# Antibody recognition of a Rhizobium BON domain-containing protein

The target was a BON domain-containing protein from Rhizobium, possibly a single domain of it: MVFKPGTFFGEQPEIEVEFKNHAKLEEDIANALAVAGGIDAADVNVTVDGAGVVLSGSVATQEEIARATAVAEAISGTHPVRNDIAIG

The starting binder was an antibody Fv: VH: QVQLVESGGGLVKPGGSLRLSCAASGFTFSLSGLNWVRQAPGKGLEWVGRILSEAYNYTTDHAAPVKGRFAISRDDSENTLYLQMNSLKTEDTAVYYCTTRVVLDEGGSLYLGFVWGQGTMVTVSS VL: DIQMTQSPSSLSASVGDRVTITCRAGQSISTQLNWYQQKPGKAPKLLIYAASDLQSGVPSRFSGSGSGTDFTLTISSLQREDFATYYCQQYYGYLSFGGGTKVEIK

The two are predicted to dock like this:
Amino acid sequence: MVFKPGTFFGEQPEIEVEFKNHAKLEEDIANALAVAGGIDAADVNVTVDGAGVVLSGSVATQEEIARATAVAEAISGTHPVRNDIAIG
Amino acid sequence: QVQLVESGGGLVKPGGSLRLSCAASGFTFSLSGLNWVRQAPGKGLEWVGRILSEAYNYTTDHAAPVKGRFAISRDDSENTLYLQMNSLKTEDTAVYYCTTRVVLDEGGSLYLGFVWGQGTMVTVSS
Amino acid sequence: DIQMTQSPSSLSASVGDRVTITCRAGQSISTQLNWYQQKPGKAPKLLIYAASDLQSGVPSRFSGSGSGTDFTLTISSLQREDFATYYCQQYYGYLSFGGGTKVEIK
């Protein structure tokens, strides 16, 4: 969920538009991770918020963490990617 | 195999219009932001504009010299990028390339470089 | 716009020479820089991506280095087929290109 300050009087809230875009970005990254070679992404979670993309969960190797991060960065464009994936 | 193919170039008079197409294959087109780049004869490479993916609401951006005259669109169901060029000027004469950063090819291999089409020539002259 | 200053604009070299081409970005672009080779009448061919990663099928005599604002393409032993124009390109923001370096036979 993207946190936004309360709406100003007379202005439209932007939360609905940002949420919809964030959900599509999450879907695109998750789908790419699912088909990318060299990653078992079954336990990888993708969360998108106003600050960027967060990858969490677990993979088997450090190489898989690096590969997952690279996929997410290529899709996220200018949104930063934070990697909270554990090896496990 | 990852491929981009431009088409629609030709000779047009100043003030005229032309629509370029870029057909893509071999990768997941819908994930990519897509770019048009041009090269005037004997000159360097110049970014023209881009269109982002659905996740970014298909937002477009254009270089200053073409803003208001060129429009970029895409059709993800047809894997095709378009450039609509209006109010053409002689300084728009160039080879036009589409290029994109491919994330994954069809086989799921990570491909983090840019792929380019062969280009299509646009000549604007009287 | 992120300005890319590429130098030199041209150079003359012999087969076997070591060639160094530089690009400077007007702001930090991390490692988001590509190097291309272009021959007349052809599209740019990717050599190096992410500042230092060699594209598949590109000979190992090509190498890239740098991060932040200063980047270098090196050809360790120039071959006959390497006479071409080389461009750097950043993708941190809207794409932009260096002005090119034409490598000619001495």
């Amino acid at each position: 969920m993207v946190f936004k300050p309360g709406t100003f009087f007379g202005e439209q809230p932007e939360i609905e538009v940002e949420f919809k875009n964030h959900a599509k970005l999450e879907e695109d990254i998750a789908n790419a991770l699912a088909v990318a070679g060299g990653i078992d992404a079954a336990d990888v979670n993708v969360t998108v918020d106003g600050a960027g993309v967060v990858l969490s969960g677990s993979v088997a190797t450090q190489e898989e963490i690096a590969r997952a991060t690279a996929v997410a960065e290529a899709i996220s464009g200018t949104h930063p990617v934070r990697n909270d994936i554990a090896i496990g | 195999q990852v491929q981009l193919v431009e088409s629609g170039g030709g000779l047009v008079k100043p003030g005229g219009s032309l629509r370029l197409s870029c057909a893509a294959s071999g990768f997941t087109f819908s994930l990519s932001g897509l770019n048009w780049v041009r090269q005037a004869p004997g000159k360097g490479l110049e970014w023209v504009g881009r269109i982002l993916s659905e996740a970014y609401n298909y937002t477009t951006d254009h270089a200053a010299p073409v803003k208001g005259r060129f429009a970029i669109s895409r059709d993800d169901s047809e894997n095709t990028l378009y450039l609509q060029m209006n109010s053409l000027k002689t300084e728009d004469t160039a080879v036009y390339y589409c290029t994109t950063r491919v994330v994954l090819d069809e086989g799921g291999s990570l491909y983090l470089g840019f792929v380019w089409g062969q280009g299509t020539m646009v000549t604007v002259s009287s | 716009d992120i300005q890319m200053t590429q130098s030199p604009s041209s150079l003359s070299a012999s087969v076997g020479d070591r060639v160094t081409i530089t690009c400077r970005a007007g702001q930090s672009i991390s490692t988001q820089l590509n190097w291309y080779q272009q021959k007349p009448g052809k599209a740019p061919k990717l050599l190096i991506y992410a500042a230092s990663d060699l594209q598949s099928g590109v000979p190992s005599r090509f190498s890239g280095s740098g991060s932040g604002t200063d980047f270098t393409l090196t050809i360790s032993s120039l071959q006959r087929e390497d006479f071409a124009t080389y461009y750097c390109q950043q993708y941190y923001g809207y794409l932009s290109f260096g002005g090119g370096t034409k490598v000619e036979i001495k």

The site combined helical target residues, including Lys24, Leu25, Asp28 and Ala32 in one stretch and Val71, Ala74 and Ile75 in another, with loops around Gly37 and from Ser76 to Val81. Binder residues are marked VH or VL and numbered sequentially along each chain. All structures and outcomes were computed, and none was confirmed by experiment.

## Isoleucine in place of VH Leu31

This replacement in CDR-H1 had a neutral predicted influence on binding. The pose shifted, but isoleucine, like leucine, lay against the target's Asp28 and Ile75, suggesting that either hydrophobic shape fitted. The starting design was kept.

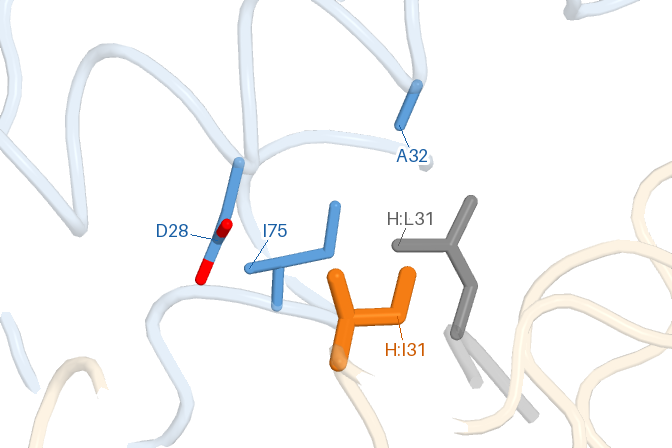
Isoleucine in place of VH Leu31 near target Asp28, Ala32 and Ile75, with the old side chain gray, the new one orange and target residues blue. The close-ups each come from a single predicted structure, whose polar contacts are dashed; a bond that most other predictions lack is treated as absent in the text.

## Valine in place of VH Glu54 and phenylalanine in place of VH Leu104

Placed in the best design so far, this pair shifted predicted binding very unfavorably. Glu54 had formed a salt bridge with target Lys24, and Leu104 had rested on target Ala32 and Ala36. The candidate had no reliable pose. Lost charge pairing, a crowding ring or both could have been responsible.

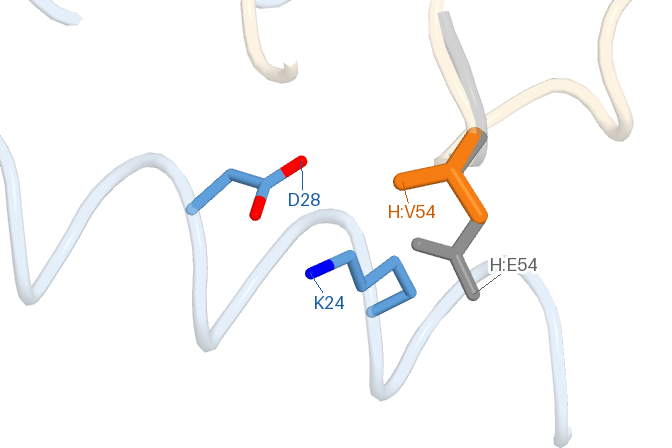
Valine in place of VH Glu54, overlaid on the earlier pose beside target Lys24 and Asp28.

## Lysine in place of VH Leu110

The predicted effect of this CDR-H3 replacement was strongly unfavorable. Leucine had covered target Val71, whereas lysine yielded no dependable complex. A positive charge probably suited this nonpolar spot poorly, particularly with target Arg67 nearby.

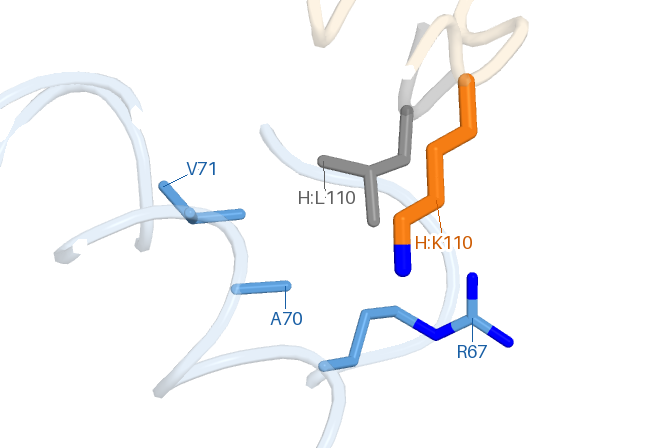
Lysine in place of VH Leu110, overlaid on the earlier pose beside target Arg67, Ala70 and Val71.

## Valine in place of VH Gly108

Valine here strongly disfavored binding in the model. Glycine had made a backbone-to-backbone hydrogen bond with target Gly37, and the candidate could not be placed with confidence. A branched side chain may have obstructed that close approach or restricted the loop's conformation.

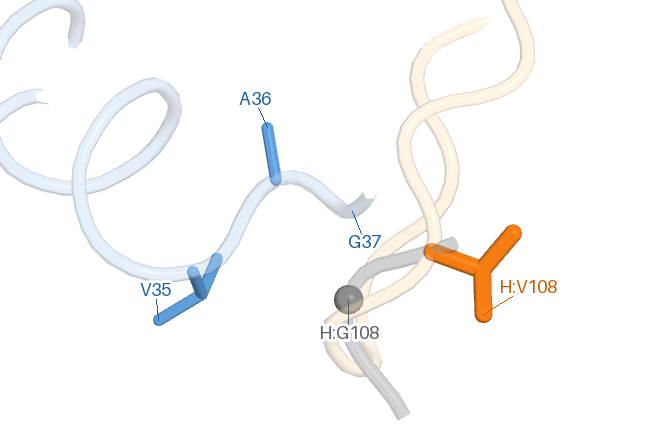
Valine in place of VH Gly108 near target Val35, Ala36 and Gly37.

## Arginine in place of VH Leu31

Arginine shifted predicted binding sharply for the worse. Leucine's packing on target Asp28 and Ile75 gave way to an uncertain pose. Although Asp28 offered an opposite charge, the tolerance of isoleucine but not arginine suggested that nonpolar packing mattered more.

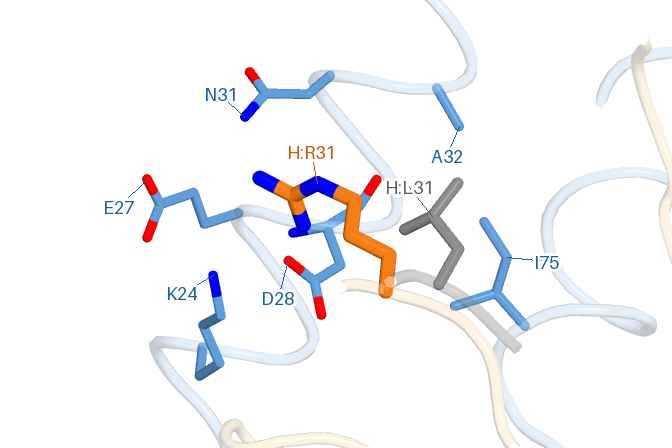
Arginine in place of VH Leu31, overlaid on the earlier pose near target Lys24, Asp28 and Ile75.

## Glutamine in place of VH Leu52

The computed effect of this CDR-H2 replacement was favorable, and the candidate became the best design so far. Neither residue touched the target consistently, so direct contacts did not explain the gain. The pose shifted, which hinted at an indirect effect.

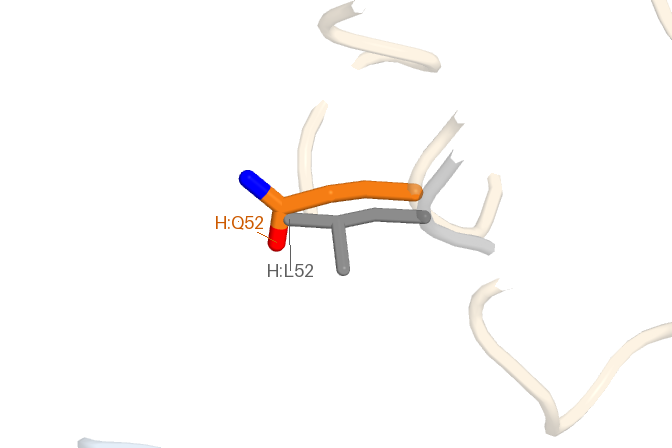
Glutamine in place of VH Leu52, with no target residue close enough to be drawn.

## Valine in place of VH Ala55

This replacement was predicted to disfavor binding strongly. Alanine's methyl group had sat against target Lys24 and Leu25, while valine gave no trustworthy pose. The space beside the helix was probably too tight for two more carbons.

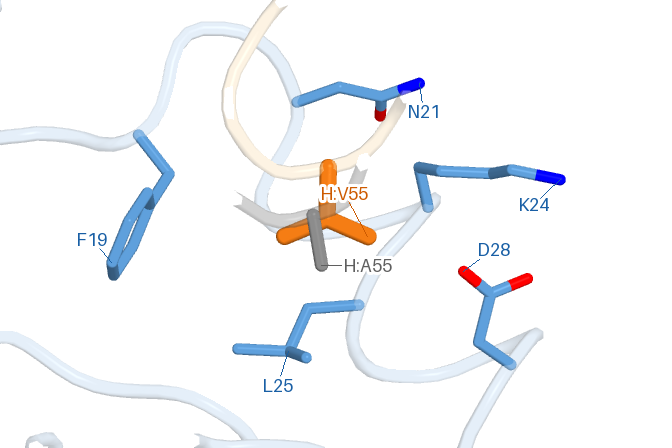
Valine in place of VH Ala55 near target Asn21, Lys24 and Leu25.

## Lysine in place of VH Arg101

Introduced into the Gln52 design, lysine produced a large favorable shift in predicted binding and was carried forward. Arginine had by then lost its steady contact with the target. Lysine packed against target Ala74 and hydrogen-bonded to the backbone of Glu73 and Ser76. Its compact ammonium group plausibly fitted the carbonyls at the helix end better than arginine's broad, flat tip.

The pose also moved. VH Tyr56 exchanged its hydrogen bond to the target's Ser76 backbone for bonds to the backbone of Gly77 and Thr78, and VH Val103 left target Ala74 and Ile75.

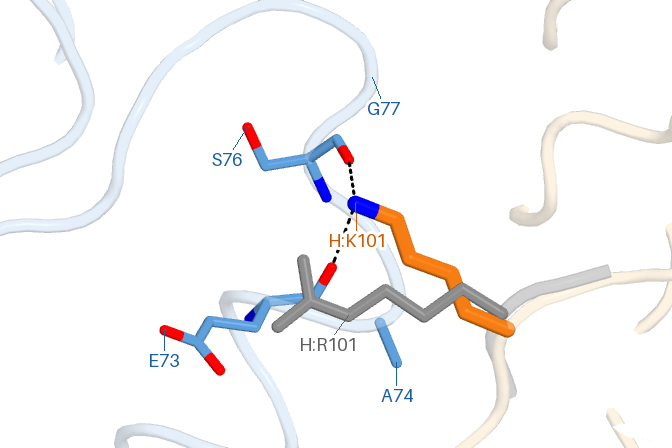
Lysine in place of VH Arg101, with the old binder overlaid on the new pose near target Glu73, Ala74, Ser76 and Gly77.

## Glutamate in place of VH Asp105

This replacement had essentially no predicted effect and was not retained. It preserved the charge, and neither acid made a lasting contact with the target.

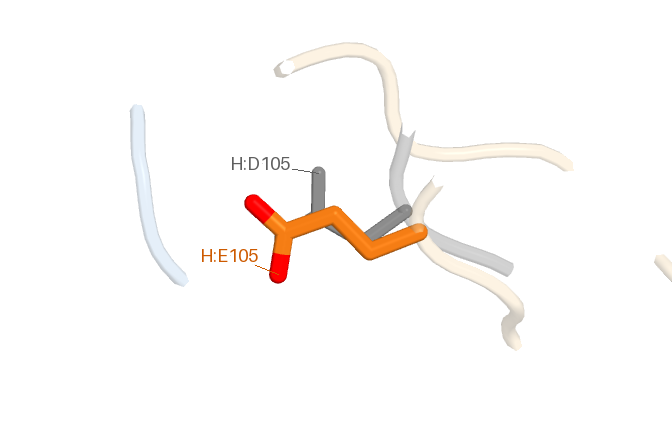
Glutamate in place of VH Asp105, with no target residue close enough to be drawn.

## Alanine in place of VH Lys101

Alanine heavily disfavored modelled binding. It lost lysine's hydrogen bonds to target Glu73 and Ser76 and its packing on Ala74. As the pose shifted, VH Tyr56 returned from target Gly77 to Ser76 and VH Leu31 left Ile75, although VH Leu104 regained Ala32 and Ala36. Together with the arginine result, this suggested that lysine's particular reach and tip anchored the interface.

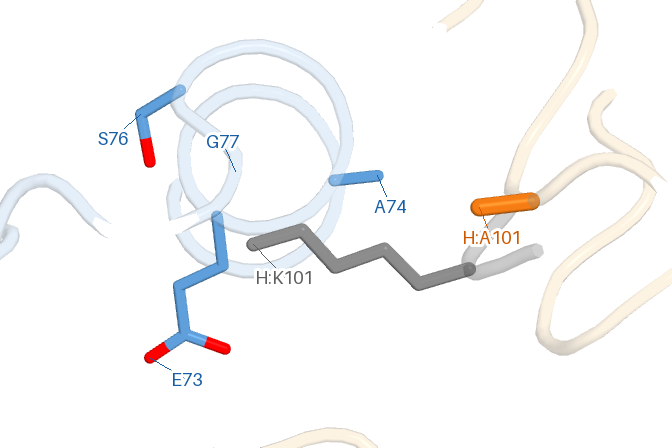
Alanine in place of VH Lys101 near target Glu73, Ala74, Ser76 and Gly77.

## Asparagine in place of VH Gly108 and phenylalanine in place of VH Leu112

In the best design so far, this pair caused a large unfavorable shift in predicted binding. Glycine had by now only grazed target Gly37 and Arg67, whereas asparagine made a backbone hydrogen bond to Arg67. Phenylalanine kept leucine's contacts with target Glu73 and Ala74, and VH Val103 regained Ala74. These contacts did not explain the decline. Loop strain on losing glycine would fit the earlier valine result, but the phenylalanine could also have been responsible.

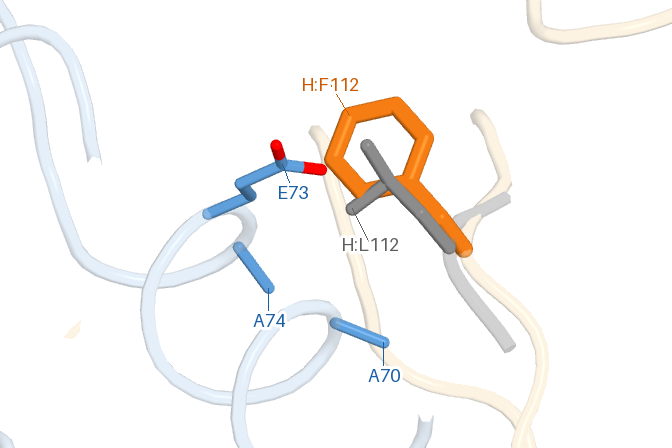
Phenylalanine in place of VH Leu112 near target Ala70, Glu73 and Ala74.

## Isoleucine in place of VH Leu31 and leucine in place of VH Ala55

The predicted effect was strongly unfavorable. The original residues had packed on target Asp28 and Ile75 and on Lys24 and Leu25, respectively, but this candidate had no credible pose. Isoleucine alone had been neutral in the starting design, so crowding at position 55, as inferred for valine, was the likelier cause.

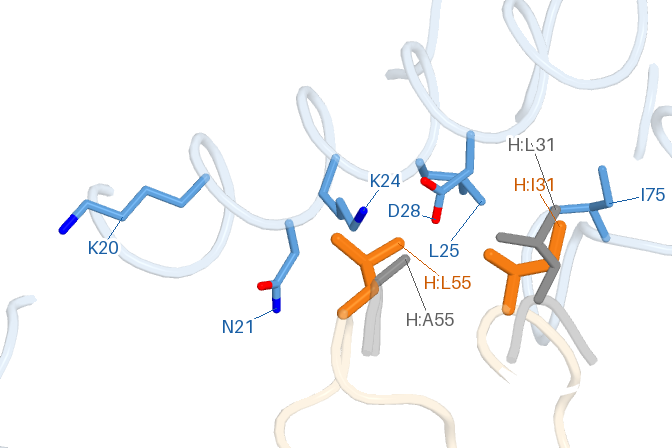
Isoleucine in place of VH Leu31 and leucine in place of VH Ala55, overlaid on the earlier pose near target Lys24, Leu25, Asp28 and Ile75.

## Tryptophan in place of VH Leu31 and tyrosine in place of VL Gln32

Together these replacements favored predicted binding, giving a new best design so far with a shifted pose. Tryptophan kept leucine's contacts with target Asp28 and Ile75 and extended over Asn31 and Ala32. In CDR-L1, where glutamine had made no steady contact, tyrosine lay against target Glu73, His79 and Pro80 and hydrogen-bonded to Glu73 and the Val81 backbone. Both rings plausibly added buried surface, but neither was tried alone, so the credit could not be divided.

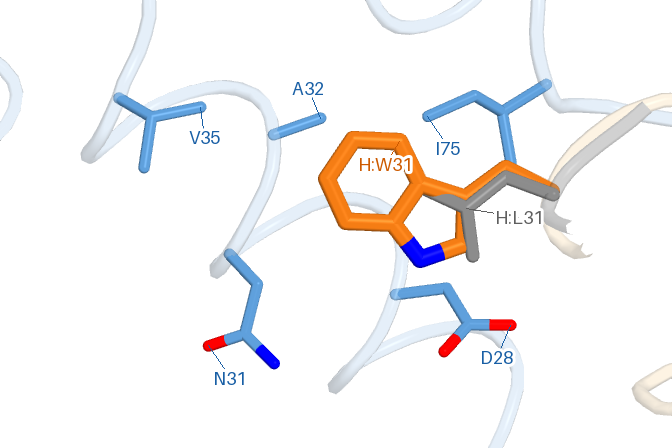
Tryptophan in place of VH Leu31 near target Asp28, Asn31, Ala32, Val35 and Ile75.

## Arginine in place of VH Trp31 and threonine in place of VH Tyr56

This pair shifted computed binding steeply downward and left the pose unresolved. Tryptophan had spanned target Asp28, Asn31, Ala32 and Ile75. Tyrosine had packed on target Leu25 and Ser76 through Thr78, hydrogen-bonding to the Gly77 backbone. Threonine probably lacked that reach, but arginine at position 31 had already been damaging alone, so threonine's share remained unknown.

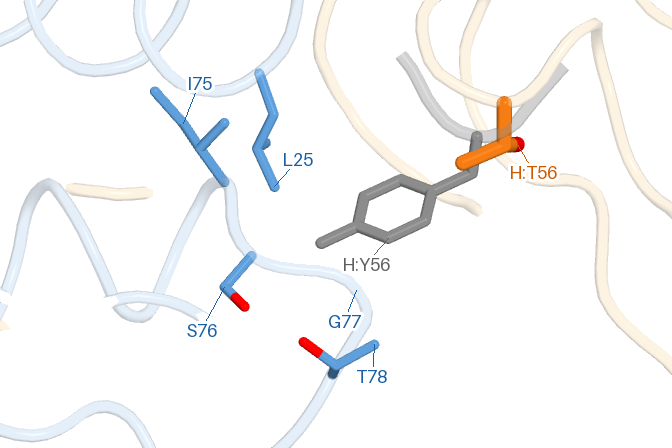
Threonine in place of VH Tyr56, overlaid on the earlier pose near target Leu25, Ser76, Gly77 and Thr78.

## Leucine in place of VL Tyr92

This CDR-L3 replacement had no appreciable predicted effect and was not adopted. Tyrosine had packed on target His79 and Pro80, with a backbone hydrogen bond to His79, whereas leucine only brushed Thr78 and Pro80. Those contacts apparently contributed little.

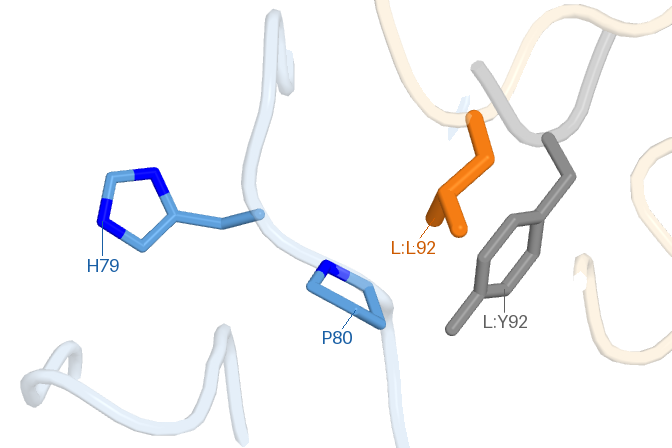
Leucine in place of VL Tyr92 near target His79 and Pro80.

## The resulting design

The best design overall carried VH Trp31, Gln52 and Lys101 with VL Tyr32. Its interface was modelled with confidence, and it was predicted to bind far better than the starting design.

Its sequences were: VH: QVQLVESGGGLVKPGGSLRLSCAASGFTFSWSGLNWVRQAPGKGLEWVGRIQSEAYNYTTDHAAPVKGRFAISRDDSENTLYLQMNSLKTEDTAVYYCTTKVVLDEGGSLYLGFVWGQGTMVTVSS VL: DIQMTQSPSSLSASVGDRVTITCRAGQSISTYLNWYQQKPGKAPKLLIYAASDLQSGVPSRFSGSGSGTDFTLTISSLQREDFATYYCQQYYGYLSFGGGTKVEIK

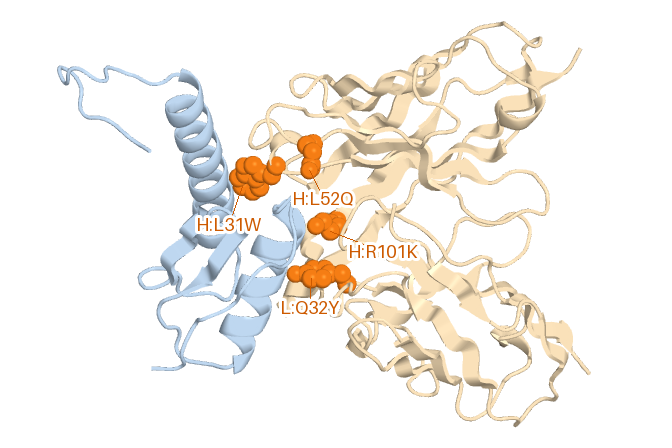
The final complex, with the target pale blue, the binder pale orange and side chains that differ from the start shown as orange spheres.

## What the target asked of a binder

The predictions most clearly favored lysine at VH 101, bonding to the target backbone at Glu73 and Ser76. They also favored a hydrophobic residue at VH 31 over target Asp28 and Ile75, with tryptophan best when accompanied by VL Tyr32 against Glu73, His79 and Pro80. Small residues were preferred at VH Ala55 and Gly108, leucine at VH 110, and glutamine at VH 52 for reasons the contacts left open.

VH Glu54, paired with target Lys24, and VH Tyr56, along the Ser76 to Thr78 loop, appeared worth keeping, although neither was replaced alone. VH 105 and VL 92 each tolerated the one alternative tried. The predictions argued against positive charge at VH 31 or 110, added bulk at VH 55 or 108, and arginine or alanine at VH 101.